The target is an ABM domain-containing protein from Chloroflexota.

Target sequence: MFVQVSHIEIFPDKLKQIKSIFRESVLPIIESQDGFVKFHLYTNEKNNTIVVNSFWDSEESIERVFNSGIYQDQVTKFEKLFASSPIRNVYEVSI

Starting binder: SEERKKRLERIYERAERFAKGVIKKIEKVIKEGGKGAEERLEELFFRLFMRFSAMKFIARQIANA

Folding the sequences together gives this model.
């Protein structure tokens, strides 16, 4: 099992809208992708950051979603909400 | 495959149920009106638009399955 971790700075007071976009659009789309396991959104309002962990059955599933442009298309939905480009890393889930 | 298509259809149907729920909330705001109705409608239509975007994406995958 692999996890794609995205660390993102957000503009102040945008968390409600960000959560809505994840819930209503991003999550159904990611759930429709082969190899998807689960998704967690972590938020820290004190420093206006979020962490997005998506869990997949294989690294190939993560690469397919990224190389197909689906990941990037989701990121575009947060224009004017994300203050930085996501810092994206992929890890194997060891335990 | 037939199993992948059925999984996609279930995801689509769940998204459709949520969209219908948002439509019912919009209908209630229209009927009741009042202070803040315009801002509430703006929020609800934004949610509906986001949900339709996901439904469209999933529907295309079903049609191509």
């Amino acid at each position: 099992m692999f996890v794609q971790v995205s660390h993102i700075e957000i503009f102040p007071d945008k968390l409600k809208q960000i959560k809505s976009i994840f819930r209503e659009s991003v999550l159904p789309i990611i759930e429709s992708q082969d190899g998807f396991v689960k998704f967690h959104l972590y938020t820290n309002e004190k420093n206006n950051t979020i962490v997005v962990n998506s869990f997949w059955d294989s690294e190939e599933s993560i690469e397919r979603v990224f190389n197909s442009g689906i990941y990037q298309d989701q990121v575009t939905k947060f224009e004017k909400l994300f203050a930085s480009s996501p810092i994206r890393n992929v890890y194997e889930v060891s335990i | 495959s037939e199993e992948r298509k059925k999984r996609l259809e279930r995801i689509y149907e769940r998204a459709e149920r949520f969209a219908k729920g948002v439509i019912k909330k919009i209908e209630k705001v229209i009927k009741e009106g009042g202070k803040g109705a315009e801002e509430r409608l703006e929020e609800l239509f934004f949610r509906l638009f986001m949900r339709f975007s996901a439904m469209k994406f999933i529907a295309r995958q079903i049609a191509n399955a």

Every structure and binding effect here is a computed prediction, and none is an experimental finding.

## Positions 18, 21 and 57

With methionine in place of Phe18, glutamate in place of Gly21 and valine in place of Phe57, the binder is predicted to bind less avidly than the parent sequence, our best design so far and for now the starting one. Of these residues, only Phe57 has steady contacts in the parent, against the target's Ile29 and Ile70. The variant has no reliably modelled pose, so we cannot trace the cause.

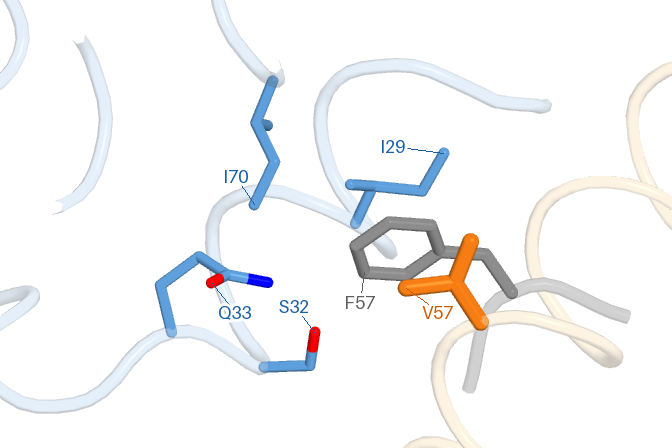
Valine in place of Phe57 near the target's Ile29 and Ile70, with the old side chain gray, the new one orange and target residues blue. Dashes in these pictures mark polar contacts in a single prediction; some don't hold up in repeat predictions, and the text doesn't count them.

## Positions 47, 51 and 57

The form with glutamine in place of Arg47, tyrosine in place of Arg51 and methionine in place of Phe57 is predicted to perform far worse than the parent sequence. Both arginines form salt bridges with the target's Glu24, which neutral replacements cannot do. That may matter, but the variant's placement is uncertain.

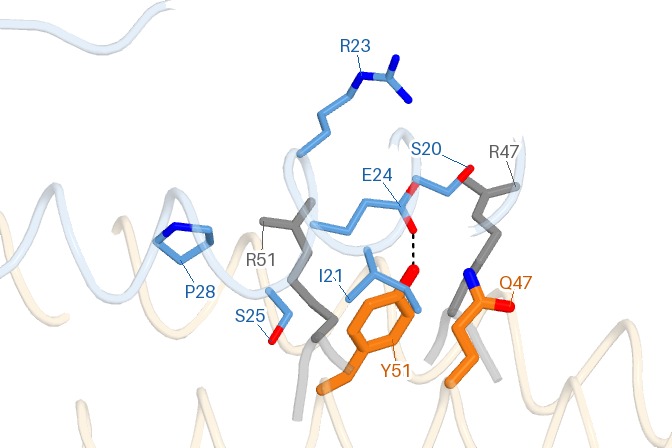
Tyrosine in place of Arg51 and glutamine in place of Arg47, near the target's Arg23 and Glu24.

## Positions 7, 8 and 57

With tyrosine in place of Arg7, histidine in place of Leu8 and valine in place of Phe57, the binder is expected to underperform the parent sequence badly. In the parent's first helix, Arg7 pairs with the target's Asp34 and Leu8 rests on its Ser32. Rings may fit poorly here, though no dependable pose emerges to show it.

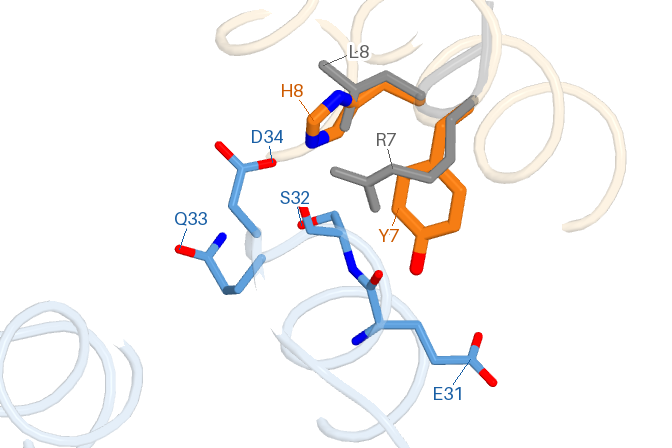
Tyrosine in place of Arg7 and histidine in place of Leu8, overlaid on the earlier pose near the target's Ser32 and Asp34.

## Positions 14, 37 and 46

The variant with lysine in place of Arg14, asparagine in place of Ala37 and serine in place of Phe46 is predicted to bind less tightly than the parent sequence. Lysine keeps the charge that pairs with the target's Glu31, and Ala37 has no lasting contact. Serine gives up the hydrophobic bulk that covers the target's Ile21, a plausible cost, although the pose is unresolved.

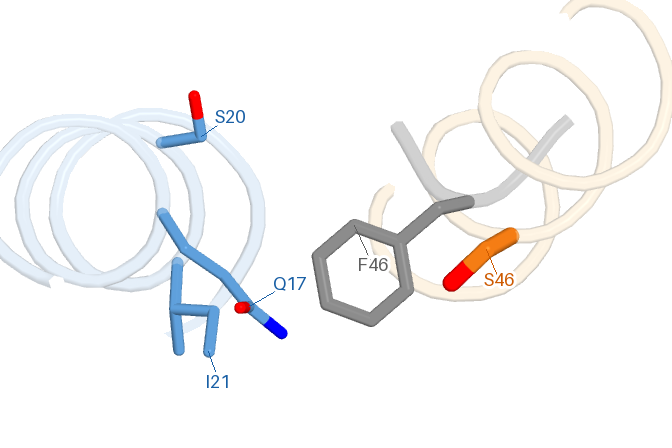
Serine in place of Phe46, near the target's Ile21.

## Positions 46, 53 and 54

Once we have valine in place of Phe46 and tyrosine in place of both Ser53 and Ala54, predicted binding becomes much weaker. In the parent's second helix, Ala54 nestles against the target's Ser25, Pro28 and Ile29. Crowding by tyrosine is a reasonable guess, since the model cannot settle on a complex.

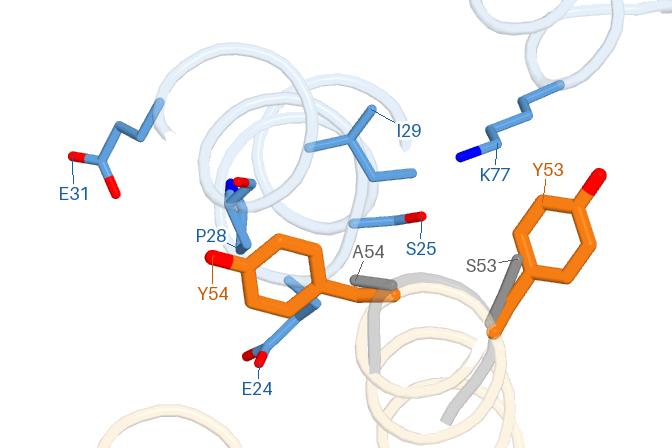
Tyrosine in place of Ala54 and Ser53, overlaid on the earlier pose near the target's Ser25, Pro28 and Ile29.

## Positions 7, 47 and 61

There is reason to expect that tyrosine in place of Arg7, lysine in place of Arg47 and leucine in place of Gln61 leave binding about the same. Tyr7 still hydrogen-bonds to the target's Glu31 backbone, but salt bridges to its Asp34 disappear. Lys47 only grazes the target's Glu24, and Leu61 gives up hydrogen bonds to its Ser32 and Gln33. These polar contacts seem dispensable, or new ones compensate, such as the binder's Ile11 against the target's Pro28. We keep the parent sequence.

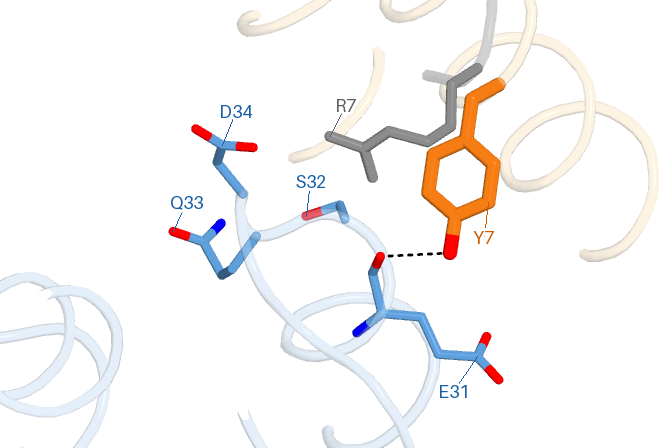
Tyrosine in place of Arg7, near the target's Glu31 and Asp34.

## Positions 4, 47 and 54

With glutamine in place of both Arg4 and Arg47, and serine in place of Ala54, the binder is expected to bind far less avidly. The charges facing the target's Asp34 and Glu24 go, and a hydroxyl enters a snug site beside its Ile29. Either could hurt, and we have no trustworthy pose to help us choose.

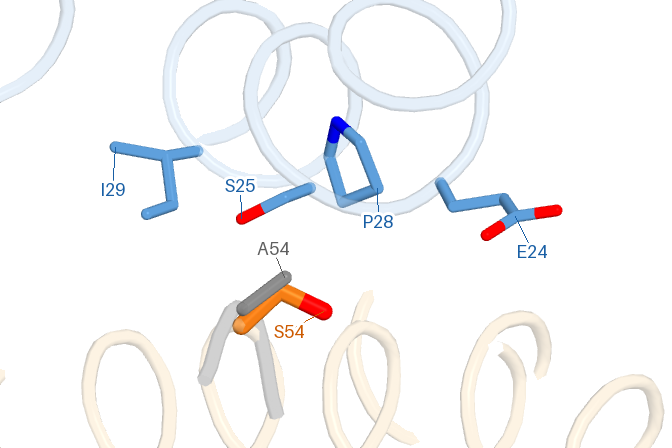
Serine in place of Ala54, near the target's Ser25, Pro28 and Ile29.

## Positions 15, 18 and 51

The form with valine in place of Ala15, methionine in place of Phe18 and alanine in place of Arg51 is predicted to perform far better than the parent sequence. Val15 now lies against the target's Pro28, and Met18 along its Arg23 and Glu24, where neither predecessor made steady contact. Ala51 surrenders the salt bridge to the target's Glu24 and hydrogen bonds to the nearby backbone.

Perhaps removing the long arginine lets the first helix settle against the target, which could explain why Met18 features in a gain here but a loss earlier. We cannot divide the credit, and all three replacements enter the new parent sequence.

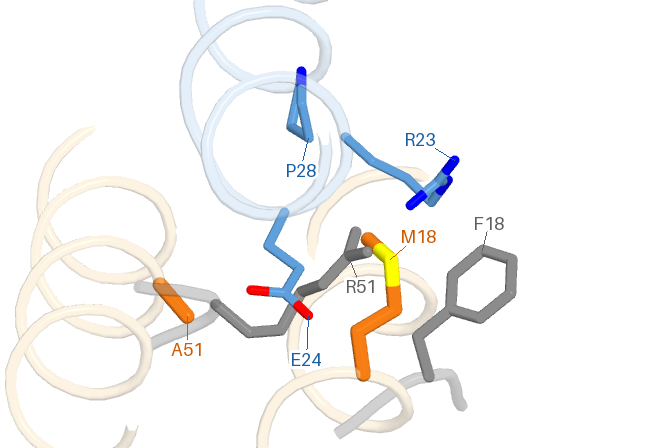
Alanine in place of Arg51 and methionine in place of Phe18, near the target's Arg23, Glu24 and Pro28.

## Positions 22, 43 and 50

With lysine in place of Val22, tyrosine in place of Glu43 and glutamine in place of Met50, the binder is expected to fall far short of the parent sequence. Lys22 gains a salt bridge to the target's Glu24, while Tyr43 loosens contact with its Gln17. Gln50 keeps a backbone hydrogen bond to the target's Ser25 but loses methionine's packing against Ile21, Ser25, Lys77 and Phe78. A polar amide probably suits this largely hydrophobic patch poorly.

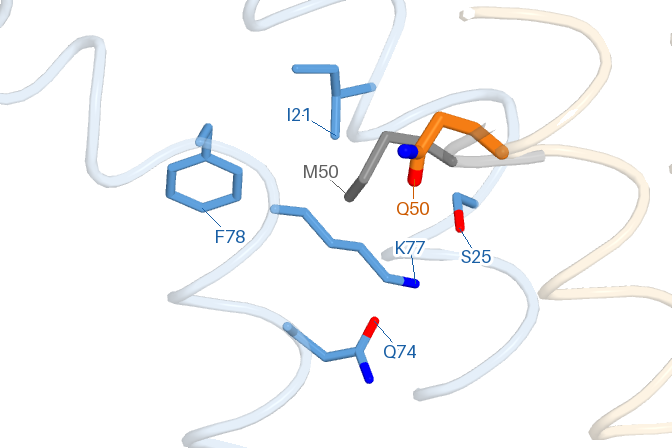
Glutamine in place of Met50, near the target's Ile21, Ser25, Lys77 and Phe78.

## Positions 47, 53 and 58

The variant with glutamine in place of Arg47, threonine in place of Ser53 and methionine in place of Ile58 is predicted to bind much less tightly. Gln47 reduces the salt bridge with the target's Glu24 to a hydrogen bond. Thr53 leans on the target's Lys77, and Met58 shifts from its Pro28 to Ser32. Each Gln47 variant has fared badly while the Lys47 variant held level, suggesting that positive charge helps here.

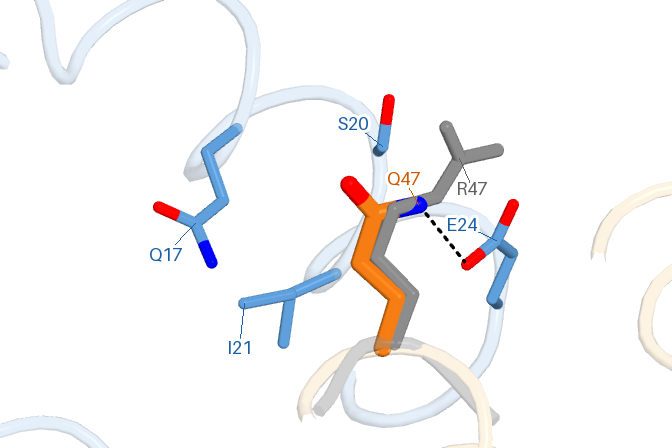
Glutamine in place of Arg47, near the target's Ile21 and Glu24.

## Positions 8, 11 and 61

Once we have alanine in place of Leu8, valine in place of Ile11 and phenylalanine in place of Gln61, modelled binding becomes far weaker. Ala8 no longer reaches the target's Ser32, Val11 retains Pro28 but loses Glu31 and Ser32, and Phe61 makes no hydrogen bonds. Together they seem to uncover the end of this target helix.

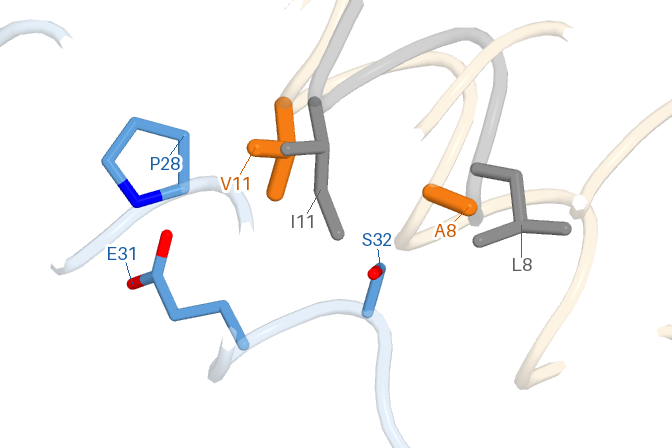
Valine in place of Ile11 and alanine in place of Leu8, near the target's Pro28, Glu31 and Ser32.

## Positions 54, 57 and 61

There is reason to expect that asparagine in place of Ala54, leucine in place of Phe57 and lysine in place of Gln61 make binding much weaker. Asn54 adds hydrogen bonds to the target's Ser25 and Lys77, but Leu57 keeps only Ile29, losing Gln33 and Ile70. Lys61 trades hydrogen bonds for packing on the target's Ser32. Burying an amide means stripping away its water, a cost the new bonds may not repay.

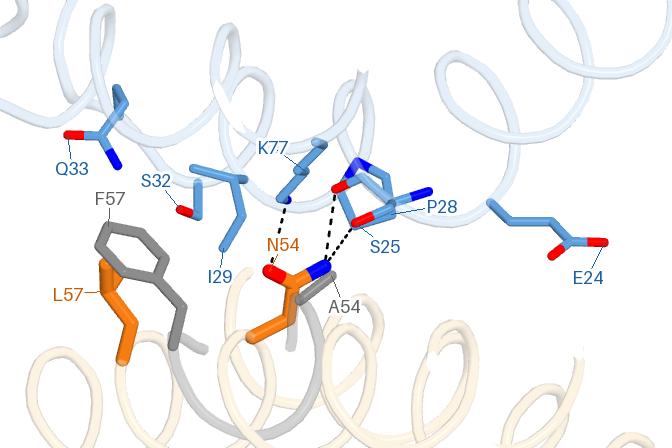
Asparagine in place of Ala54 and leucine in place of Phe57, near the target's Ser25, Ile29 and Lys77.

## Positions 46, 57 and 61

With leucine in place of Phe46, valine in place of Phe57 and leucine in place of Gln61, the binder is predicted to bind more avidly. Leu46 still covers the target's Ile21, Val57 holds its Ile29 and Ile70, and Leu61 rests on its Ser32. The binder's Met50 and Ser53 now also engage the target's Gln74, so shedding the rings may let the second helix seat more closely. Val57 appeared in earlier losses, so its value may depend on the accompanying changes. All three carry forward as the parent sequence.

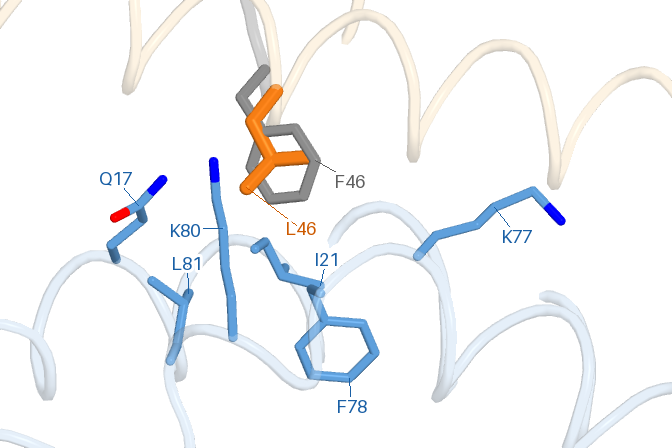
Leucine in place of Phe46, near the target's Ile21, Phe78 and Leu81.

## Positions 7, 11 and 61

The form with methionine in place of Arg7, valine in place of Ile11 and phenylalanine in place of Leu61 is predicted to perform worse than the parent sequence. Met7 cannot keep the hydrogen bond to the target's Glu31 backbone, and Val11 again loses the target's Ser32. Phe61 spreads onto the target's Gln33 and Ile70, apparently without making up the difference.

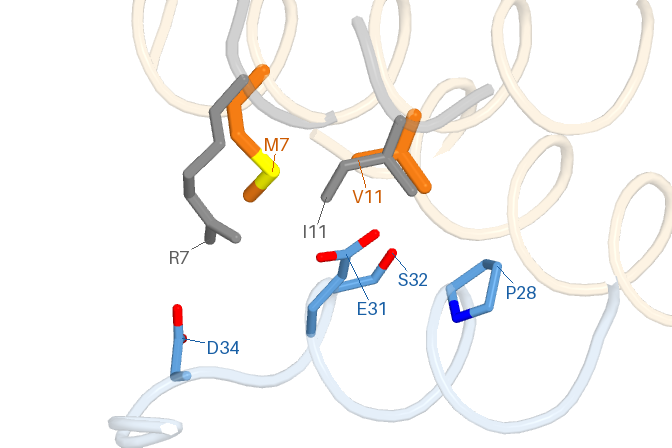
Valine in place of Ile11 and methionine in place of Arg7, near the target's Glu31 and Ser32.

## Positions 8, 53 and 58

With tyrosine in place of both Leu8 and Ser53, and glutamine in place of Ile58, the binder is expected to underperform the parent sequence. Tyr8 preserves contact with the target's Ser32, and Tyr53 exchanges a hydrogen bond to its Gln74 for broader packing. Gln58 hydrogen-bonds to the target's Pro28 backbone and Ser32, but no longer packs against the proline, and the binder's Leu61 loses its contact. Those nonpolar contacts may be worth more.

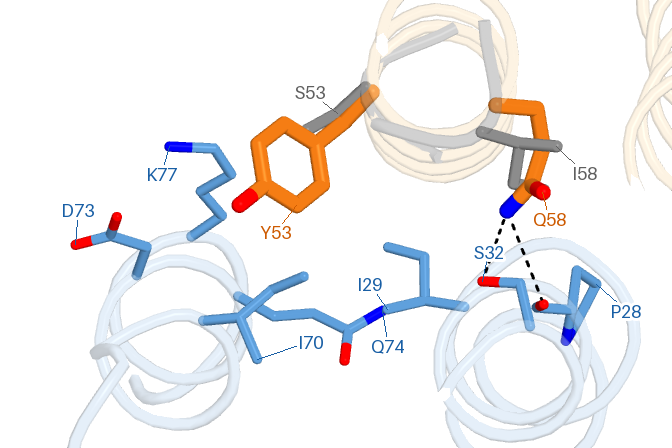
Tyrosine in place of Ser53 and glutamine in place of Ile58, near the target's Pro28, Ser32 and Gln74.

## Positions 11, 14 and 61

The variant with asparagine in place of Ile11, glutamate in place of Arg14 and tyrosine in place of Leu61 is expected to bind far less tightly. Asn11 and Tyr61 gain hydrogen bonds to the target's Ser32 and Gln33, respectively. However, isoleucine's packing across the target's Pro28, Glu31 and Ser32 vanishes, and Glu14 loses the salt bridge to Glu31, which it probably repels.

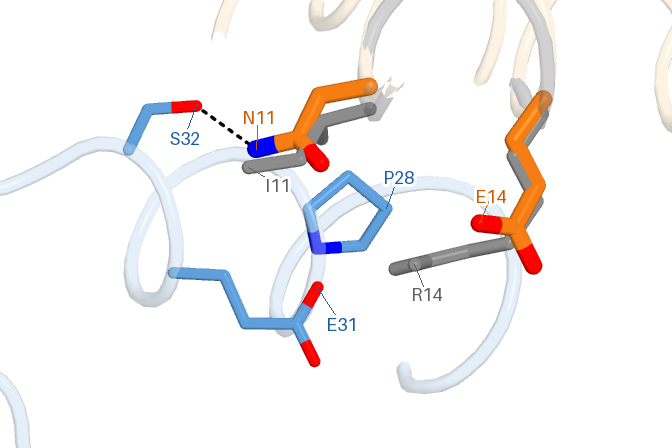
Asparagine in place of Ile11 and glutamate in place of Arg14, near the target's Pro28, Glu31 and Ser32.

## Positions 14, 46 and 61

Once we have glutamate in place of Arg14, valine in place of Leu46 and isoleucine in place of Leu61, predicted binding becomes weaker. The salt bridge to the target's Glu31 goes again, while Val46 and Ile61 merely brush its Ile21 and Ser32. Both branch close to the backbone and may lack leucine's reach.

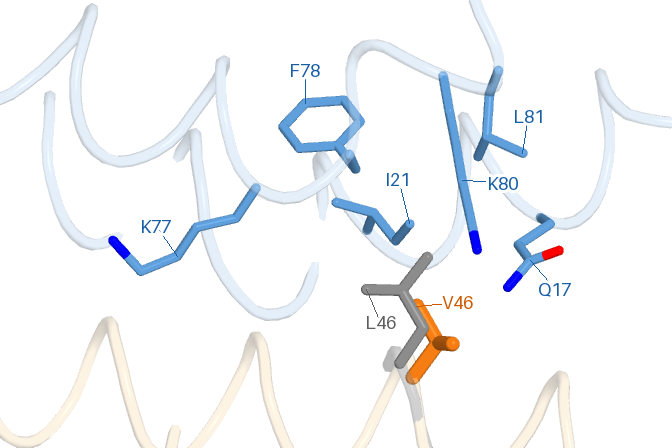
Valine in place of Leu46, near the target's Gln17 and Ile21.

## What the predictions favor

The best design carries Val15, Met18, Leu46, Ala51, Val57 and Leu61. It has a confidently modelled interface and is predicted to bind far better than the starting binder.

Final binder: SEERKKRLERIYERVERMAKGVIKKIEKVIKEGGKGAEERLEELFLRLFMAFSAMKVIARLIANA

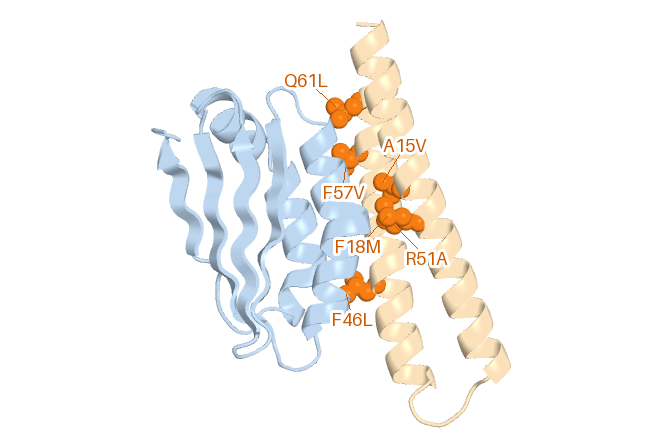
The final complex, with the target pale blue, the binder pale orange and side chains that differ from the start as orange spheres.

Since replacements always came in groups, each preference is an inference. On the binder's second helix, the predictions favor leucine at 46 over the target's Ile21, methionine at 50 between its Ile21 and Phe78, valine at 57 against its Ile29 and Ile70, and leucine at 61 on its Ser32. Position 54 seems to need alanine's small, nonpolar side chain, and alanine at 51 may make room for the first helix.

Around the target's Pro28, they favor aliphatic residues: the binder's Ile11, Val15 and Ile58, with Leu8 and Met18 extending the contact on either side. They also favor arginine at 14 and 47, opposite the target's Glu31 and Glu24.

The changes to avoid are polar side chains at 11, 50, 54 and 58, shorter ones at 8 and 11, rings at 53, 54 and 61, glutamate at 14 and glutamine at 47. In these predictions, this target favors close nonpolar packing flanked by complementary charges, and an added hydrogen bond seldom seems to repay lost packing.